Client: Which surface of the target does this binder cover? The target is a copper chaperone from Flavobacteriales, possibly a single domain of it, and the binder is a 90-residue minibinder.

Target sequence: MKHVLILMALALSSASFAQKKAQIEFQVSGVCGMCETRIEKALDVPGIIMADWDVETKKATVAYKTKVISEAQIHQLIANVGHDTEKIKATDEVYANIHGCCKYREGGGSCSGGDDHDDHDDRPE

Starting binder: SERERGRRRRKRIVKELQAAMRERREEVKRRAGEPGGERRARVYRMHKRRFDRVLAELQEAEAAGASNEEANSIVQDMIIIPQMLEPAIQ

Modelled complex:
Amino acid sequence: MKHVLILMALALSSASFAQKKAQIEFQVSGVCGMCETRIEKALDVPGIIMADWDVETKKATVAYKTKVISEAQIHQLIANVGHDTEKIKATDEVYANIHGCCKYREGGGSCSGGDDHDDHDDRPE
Amino acid sequence: SERERGRRRRKRIVKELQAAMRERREEVKRRAGEPGGERRARVYRMHKRRFDRVLAELQEAEAAGASNEEANSIVQDMIIIPQMLEPAIQ
Repeated sequence: MKHVLILMALALSSASFAQKKAQIEFQVSGVCGMCETRIEKALDVPGIIMADWDVETKKATVAYKTKVISEAQIHQLIANVGHDTEKIKATDEVYANIHGCCKYREGGGSCSGGDDHDDHDDRPE
Repeated sequence: SERERGRRRRKRIVKELQAAMRERREEVKRRAGEPGGERRARVYRMHKRRFDRVLAELQEAEAAGASNEEANSIVQDMIIIPQMLEPAIQ
């Protein structure tokens, strides 16, 4: 499977100039799956091919079209929804309004269920 | 024609990408009871949503008579999604 995907990318040999793409990885503050969703939705904009934020490693991985959106704009979009990045911090006003369980600056608690009404046993601490 | 040959090639690639996405879905299902099962499911759903959107973009471009260059660029975007998904659900 992996070798097939790599081979398919090479076989297309598309024009690089008009389709310039990059992939970056950087740290983003956050504590839970609700943060994951917020961060990924913030990056659902033109120029972003795919974005993923790993709650365990705090690493965002973003593939994007460099002629459409810049790395600085990517960091700003995340900060605008209340999450600090390595390069841009969320304003205190925006940060104050994120969900309390996502308050990463105070050491962040668990997001035990968030708005979940199903009462599932997720082994809370 | 050259465009028709390109379209047939892209159809074969898309079929393989759809198979790759199905394989990841089955892995997520098999591991649903393990720690992190809910997280893996959320990650899969986000990638699948984006994959389906890019596939729709390709289908619209093909219907509008897109060049091989234009359509190949969309397929290259589509390839990135299962490539990023695989490590993200480990």

Consultant: It covers a hydrophobic patch on the target's strands, around I49 and M50, bordered by acidic residues such as E36, E40, D44 and D52 and by the lysines K21 and K65. Every structure and binding effect here is a computer prediction, with nothing measured.

From the binder's second helix, R42 pairs with target E36, while R50 and R53 pair with D44. From its third helix, I80, I81 and M84 lie on the hydrophobic patch, and D77 forms salt bridges with the lysines.

Client: Take the binder mutation H47->F. That histidine, in helix 2, rests against target M50. What happens?

Consultant: Predicted affinity rises sharply, and this mutant becomes the current lead. F47 lies against both M50 and D52 of the target. Binder M46 gains contact with the same pair, while M84 loses touch with target A51. A larger, less polar ring probably suits the methionine surface better.

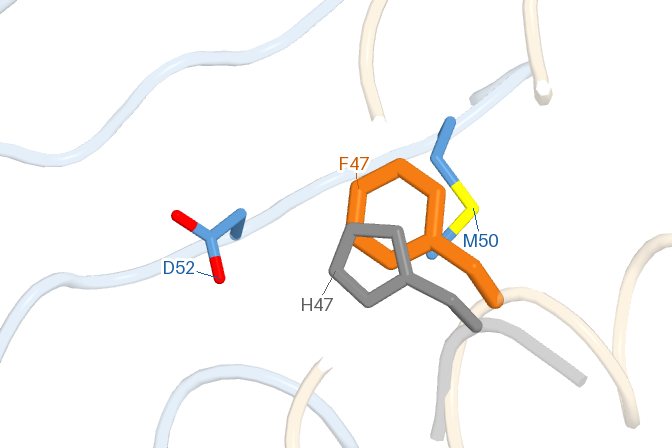
H47->F is shown by target M50 and D52, with the old side chain gray, the new one orange and target residues blue. In every panel, a dashed line is a polar contact in that particular model; the text follows the consensus of the predictions, so the two can differ.

Client: What about E69->A, in helix 3? The glutamate has no lasting contact with the target.

Consultant: The modelled interaction is about as strong as before, so the mutation is not kept. Alanine makes no steady contact either, although the binder shifts and its I79 meets target M8.

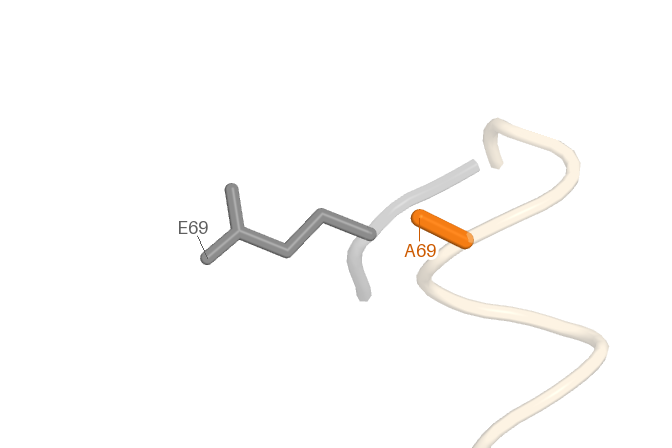
E69->A is shown, with no target residue near enough to draw.

Client: N72, also in helix 3, has no regular partner. How does N72->D fare?

Consultant: Predicted affinity hardly moves, and the current lead stays. D72 touches target L12 and hydrogen-bonds to the side chain and backbone of S13, but these new contacts bring no evident benefit.

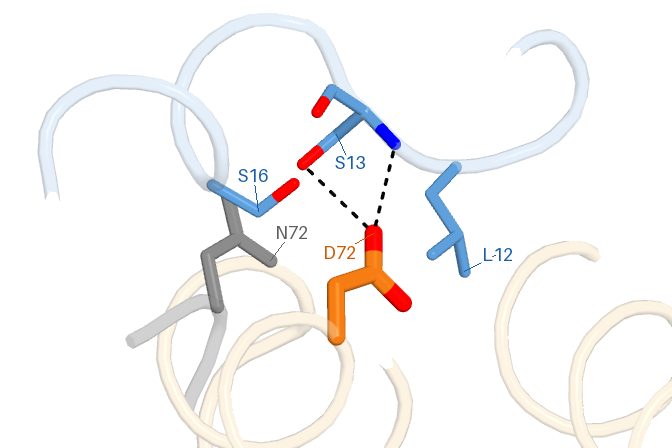
N72->D is shown with target L12, S13 and S16.

Client: And M46->N + M84->L? In helix 2, M46 lies against target E40, M50 and D52, and in helix 3, M84 touches target M50 and T61.

Consultant: This mutant is predicted to bind worse and is dropped. N46 keeps target E40 and hydrogen-bonds to the A51 backbone, but loses M50 and D52. L84 retains only M50. The binder shifts, its R49 pairing with target D44 and its I81 meeting M50. Losing the long, flexible methionines may loosen the fit, though neither mutation can be blamed alone.

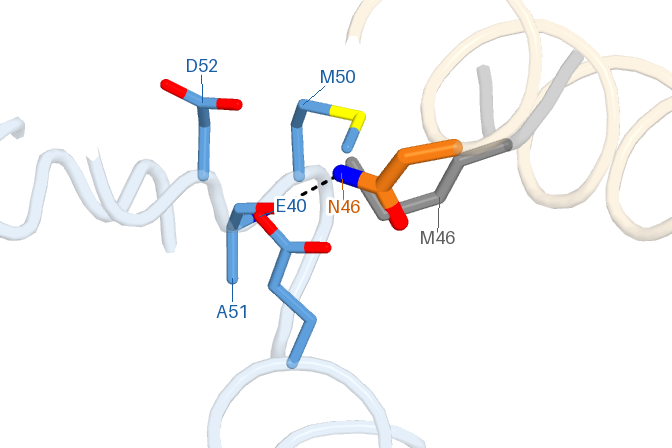
M46->N is shown with target E40, M50, A51 and D52.

Client: Consider R39->E + M84->G. R39, in helix 2, just grazes target D54, and M84 sits on target M50 and T61.

Consultant: Predicted affinity falls steeply, so both are discarded. The binder cannot be placed reliably, which leaves its new contacts unknown. Glycine removes a hydrophobic side chain and can destabilize a helix, while glutamate may be repelled by target D54. Either or both could be responsible.

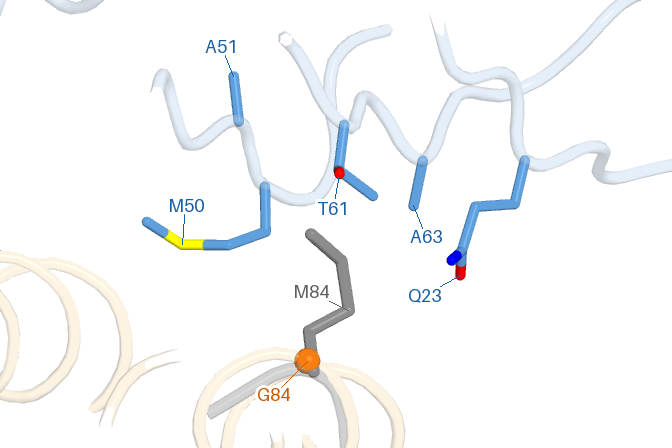
M84->G is overlaid on the earlier design's pose, with target Q23, M50, A51, T61 and A63.

Client: What does Q83->F do? This helix 3 glutamine has no stable contact in the current lead.

Consultant: It is expected to hurt a great deal and is not kept. F83 finds no steady partner, and binder M46 loses its contacts with target M50 and D52. That loss may matter, but the contacts don't explain how a change at 83 causes it.

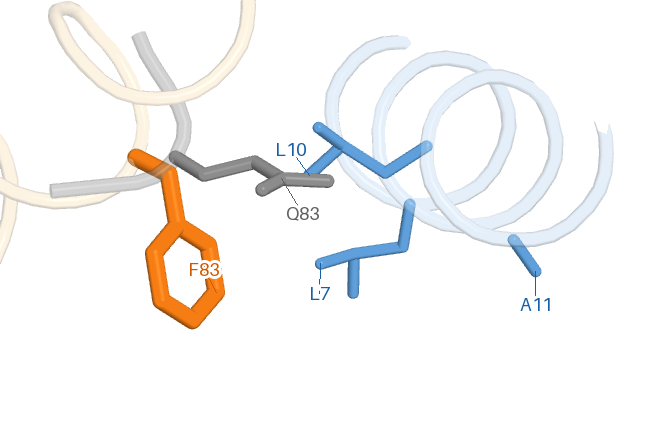
Q83->F is shown with target L7, L10 and A11.

Client: How about R39->L + F47->M, both in helix 2? R39 brushes target D54, and F47 covers target M50 and D52.

Consultant: The modelled interaction gets much weaker, and the current lead stands. No dependable bound arrangement emerges. Methionine may be a poor substitute for the flat ring, but both mutants that replace R39 fare badly, so losing the arginine could also contribute.

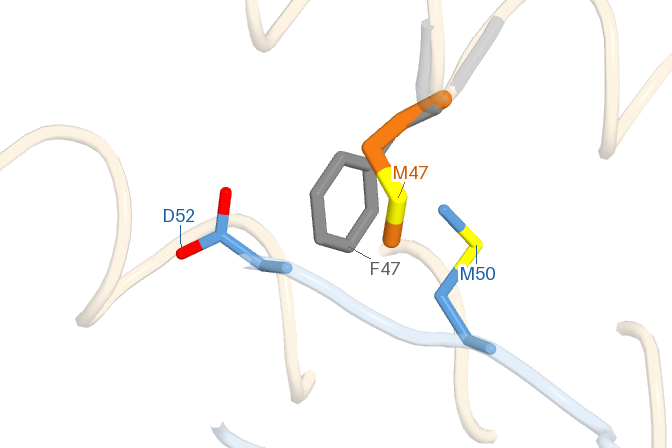
F47->M is overlaid on the earlier design's pose, with target M50 and D52.

Client: Next is M46->R + D52->N, in helix 2. M46 touches target E40, M50 and D52, while the binder's own D52 has no regular partner.

Consultant: This mutant is predicted to bind better and becomes the current lead, with F47 retained. R46 still lies against target E40 and M50, and adds salt bridges to E40 and D52 and a hydrogen bond to the A51 backbone. Arginine plausibly offers a methionine-like stem with a positive tip that suits those acids. Binder N52 makes no steady contact, but removing a negative charge might also help, so the credit cannot be divided.

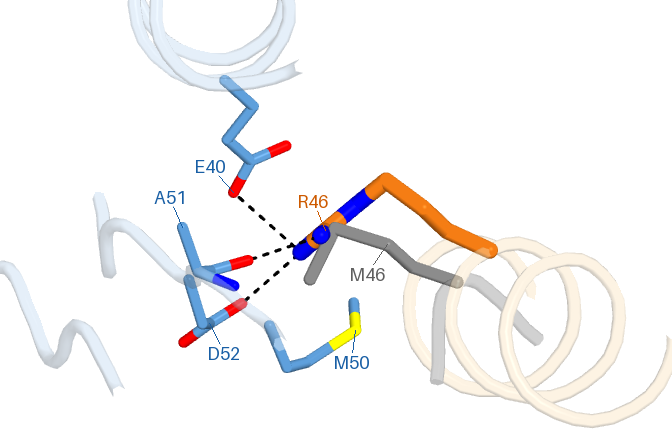
M46->R is shown with target E40, M50, A51 and D52.

Client: In helix 1, R24 makes no lasting contact with the target. What comes of R24->L?

Consultant: Predicted affinity is essentially unchanged, so R24 stays. Leucine doesn't engage the target either.

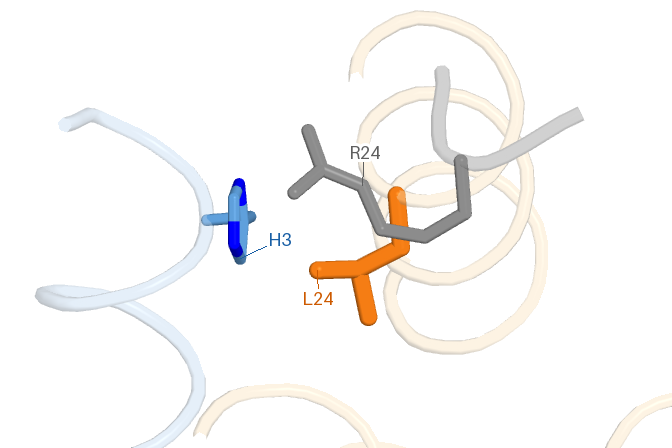
R24->L is shown with target H3.

Client: And E27->Q + N72->D, in helices 1 and 3? Neither original residue holds on to the target.

Consultant: The pair is expected neither to help nor to hurt, and is left out. The binder shifts, but neither new side chain finds a steady partner, so the earlier D72 hydrogen bonds do not recur.

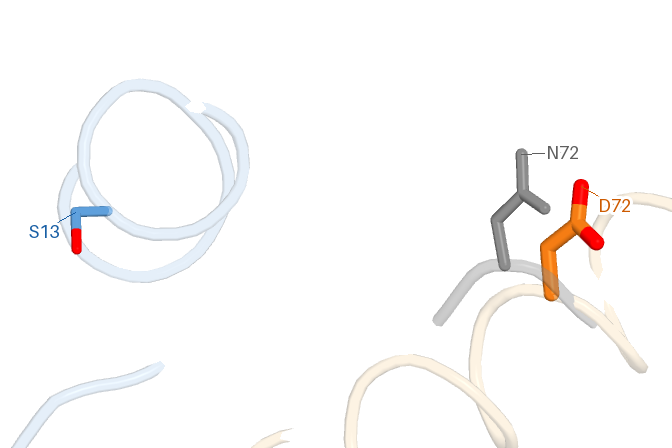
N72->D is shown with target S13.

Client: What about R50->M, in helix 2? Binder R50 pairs with target D44, hydrogen-bonds to the backbone of I48 and I49, and leans on target M50.

Consultant: There is a large fall in predicted affinity, so R50 is retained. The new methionine touches only target M50, and the binder moves. Methionine can supply neither the charge nor the hydrogen bond donors, which suggests that hydrophobic contact alone is insufficient here.

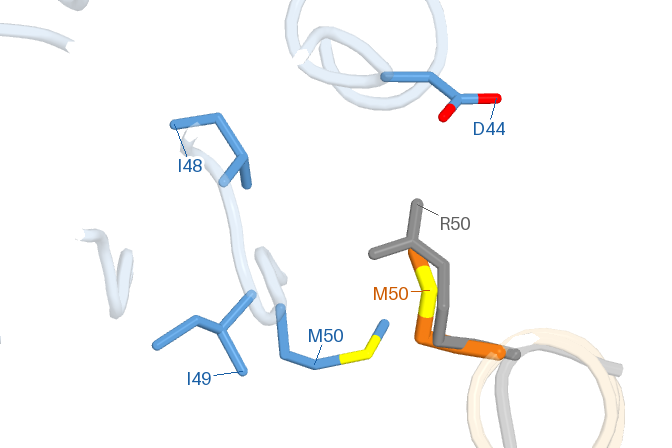
R50->M is shown with target D44, I48, I49 and M50.

Client: How does K11->A + N72->D do? Binder K11, in helix 1, lacks a stable contact, as does N72.

Consultant: It is predicted to bind about as well as the current lead, which stays. Neither replacement settles against the target.

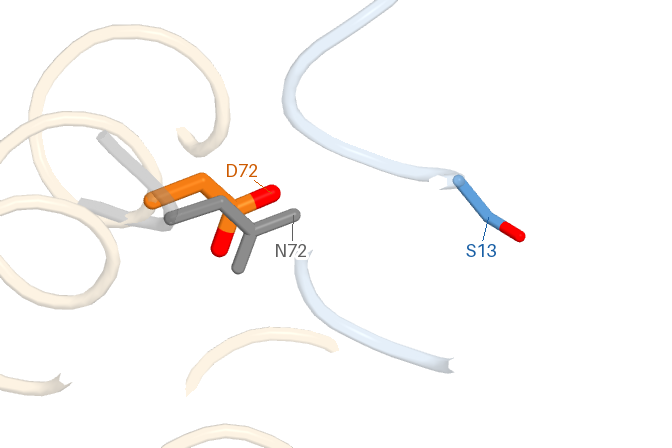
N72->D appears beside target S13.

Client: And K29->R, at a helix 1 position with no regular target partner?

Consultant: The modelled interaction holds level, and the mutation is not adopted. R29 keeps the charge and remains unengaged. Binder Q76 picks up target L12, to no apparent advantage.

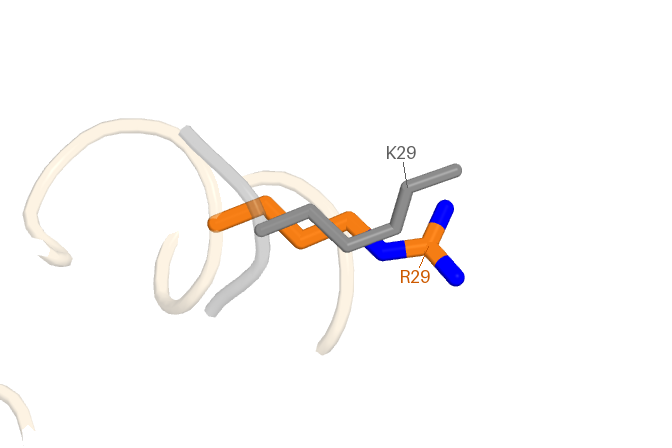
K29->R is shown, with no target residue close enough to appear.

Client: What if it comes as E26->A + K29->R? E26 is also in helix 1, and neither residue has a steady contact.

Consultant: Predicted affinity again stays about the same, as does the choice of lead. Both new side chains sit away from the target, which probably explains it.

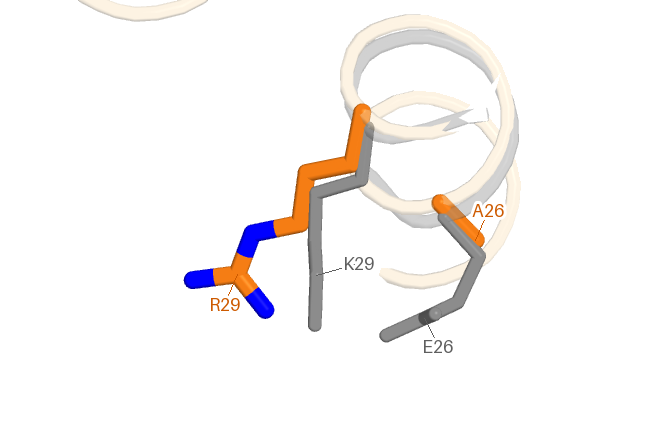
E26->A + K29->R is shown, with no target residue within drawing range.

Client: A56 is in helix 2, without a lasting target contact. What does A56->G do?

Consultant: No real change in binding is expected, and alanine stays. Glycine gains no contact, and any added flexibility seems tolerated here.

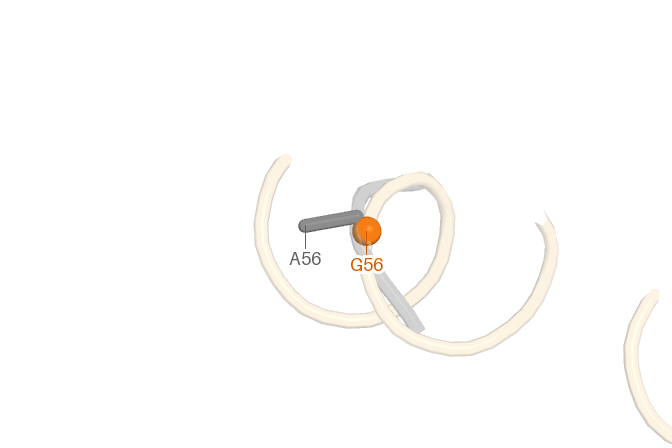
A56->G is shown, with no target residue near enough to include.

Client: E16, in helix 1, only skims target L7. How does E16->A fare?

Consultant: The mutant is predicted to bind much like the current lead and is passed over. Alanine has no steady contact, so that glancing touch probably contributes little.

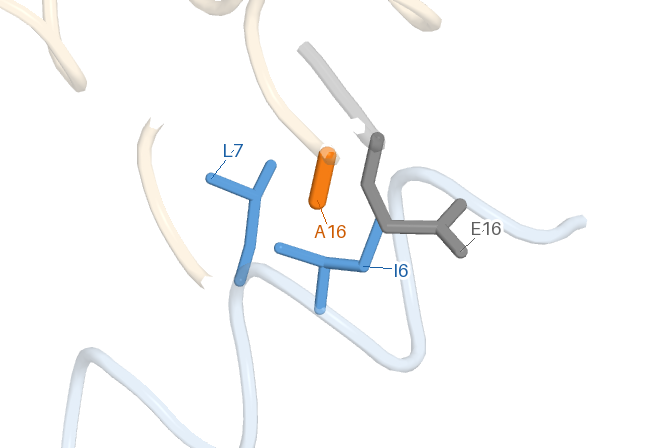
E16->A is shown with target I6 and L7.

Client: What about Q83->K? In the current lead, this helix 3 glutamine now rests on target M8.

Consultant: The modelled interaction is about equally strong, so Q83 remains. Lysine loses the M8 contact, which therefore looks dispensable. The contacts leave unclear why lysine is tolerated here when phenylalanine, in the earlier lead, is not.

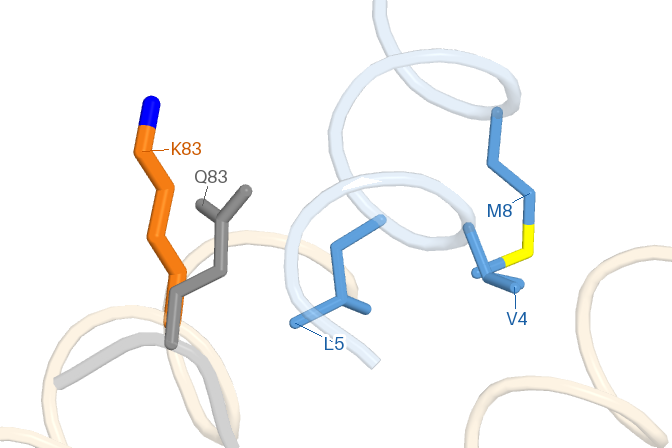
Q83->K is shown with target V4, L5 and M8.

Client: And K15->R + A56->G, in helices 1 and 2? Neither residue has a regular partner on the target.

Consultant: Predicted affinity is roughly level, and the pair is not kept. Neither new residue engages the target. Binder I13 and Q76 reach target L12, with Q76 also hydrogen-bonding to its backbone, yet extra contact there again brings no clear gain.

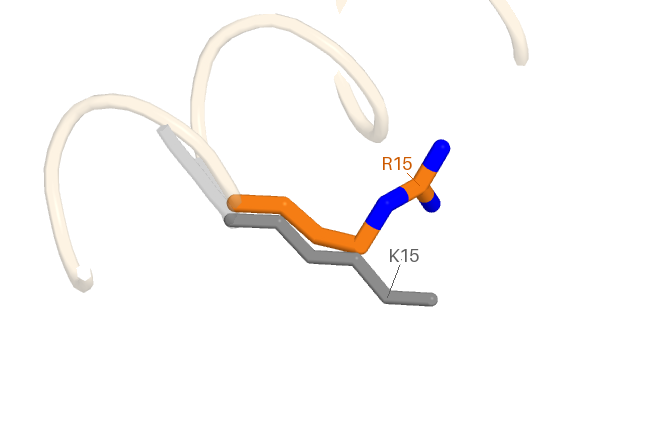
K15->R is shown, with no target residue close enough to draw.

Client: Which design comes out best overall?

Consultant: The one carrying M46->R + H47->F + D52->N. It is predicted to bind far better than the starting binder, and its interface is modelled with confidence.

Its sequence: SERERGRRRRKRIVKELQAAMRERREEVKRRAGEPGGERRARVYRRFKRRFNRVLAELQEAEAAGASNEEANSIVQDMIIIPQMLEPAIQ

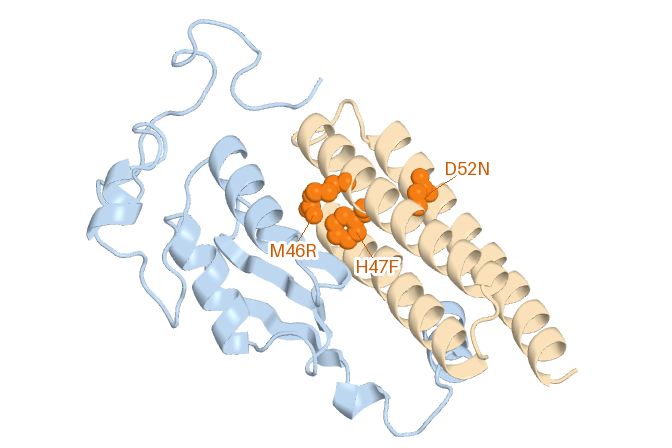
The whole final complex is shown with the target pale blue, the binder pale orange and side chains that differ from the start as orange spheres.

Client: So what does this target want from a binder?

Consultant: The predictions favor covering target M50 while pairing with the acids around it. On helix 2, the clearest evidence is for phenylalanine at 47 and for arginine at 50, which reaches target D44 and the nearby backbone. Arginine at 46, bridging target E40 and D52, is also favored, though it appears only together with binder N52. Binder R42 and R53 add salt bridges, but are never varied.

On helix 3, the modelled interface uses aspartate at 77 against target K21 and K65, isoleucine at 80 on I49, and methionine at 84 across M50, A51 and T61. Of these, only 84 is varied, and never alone.

The predictions argue against trading R50 for a purely hydrophobic side chain or placing phenylalanine at 83. Less certainly, since the mutations come in pairs, they disfavor shortening 46 or 84 and replacing R39 or F47. They show little to gain from the helix 1 mutations tried, or from extra contacts with target M8, L12 and S13.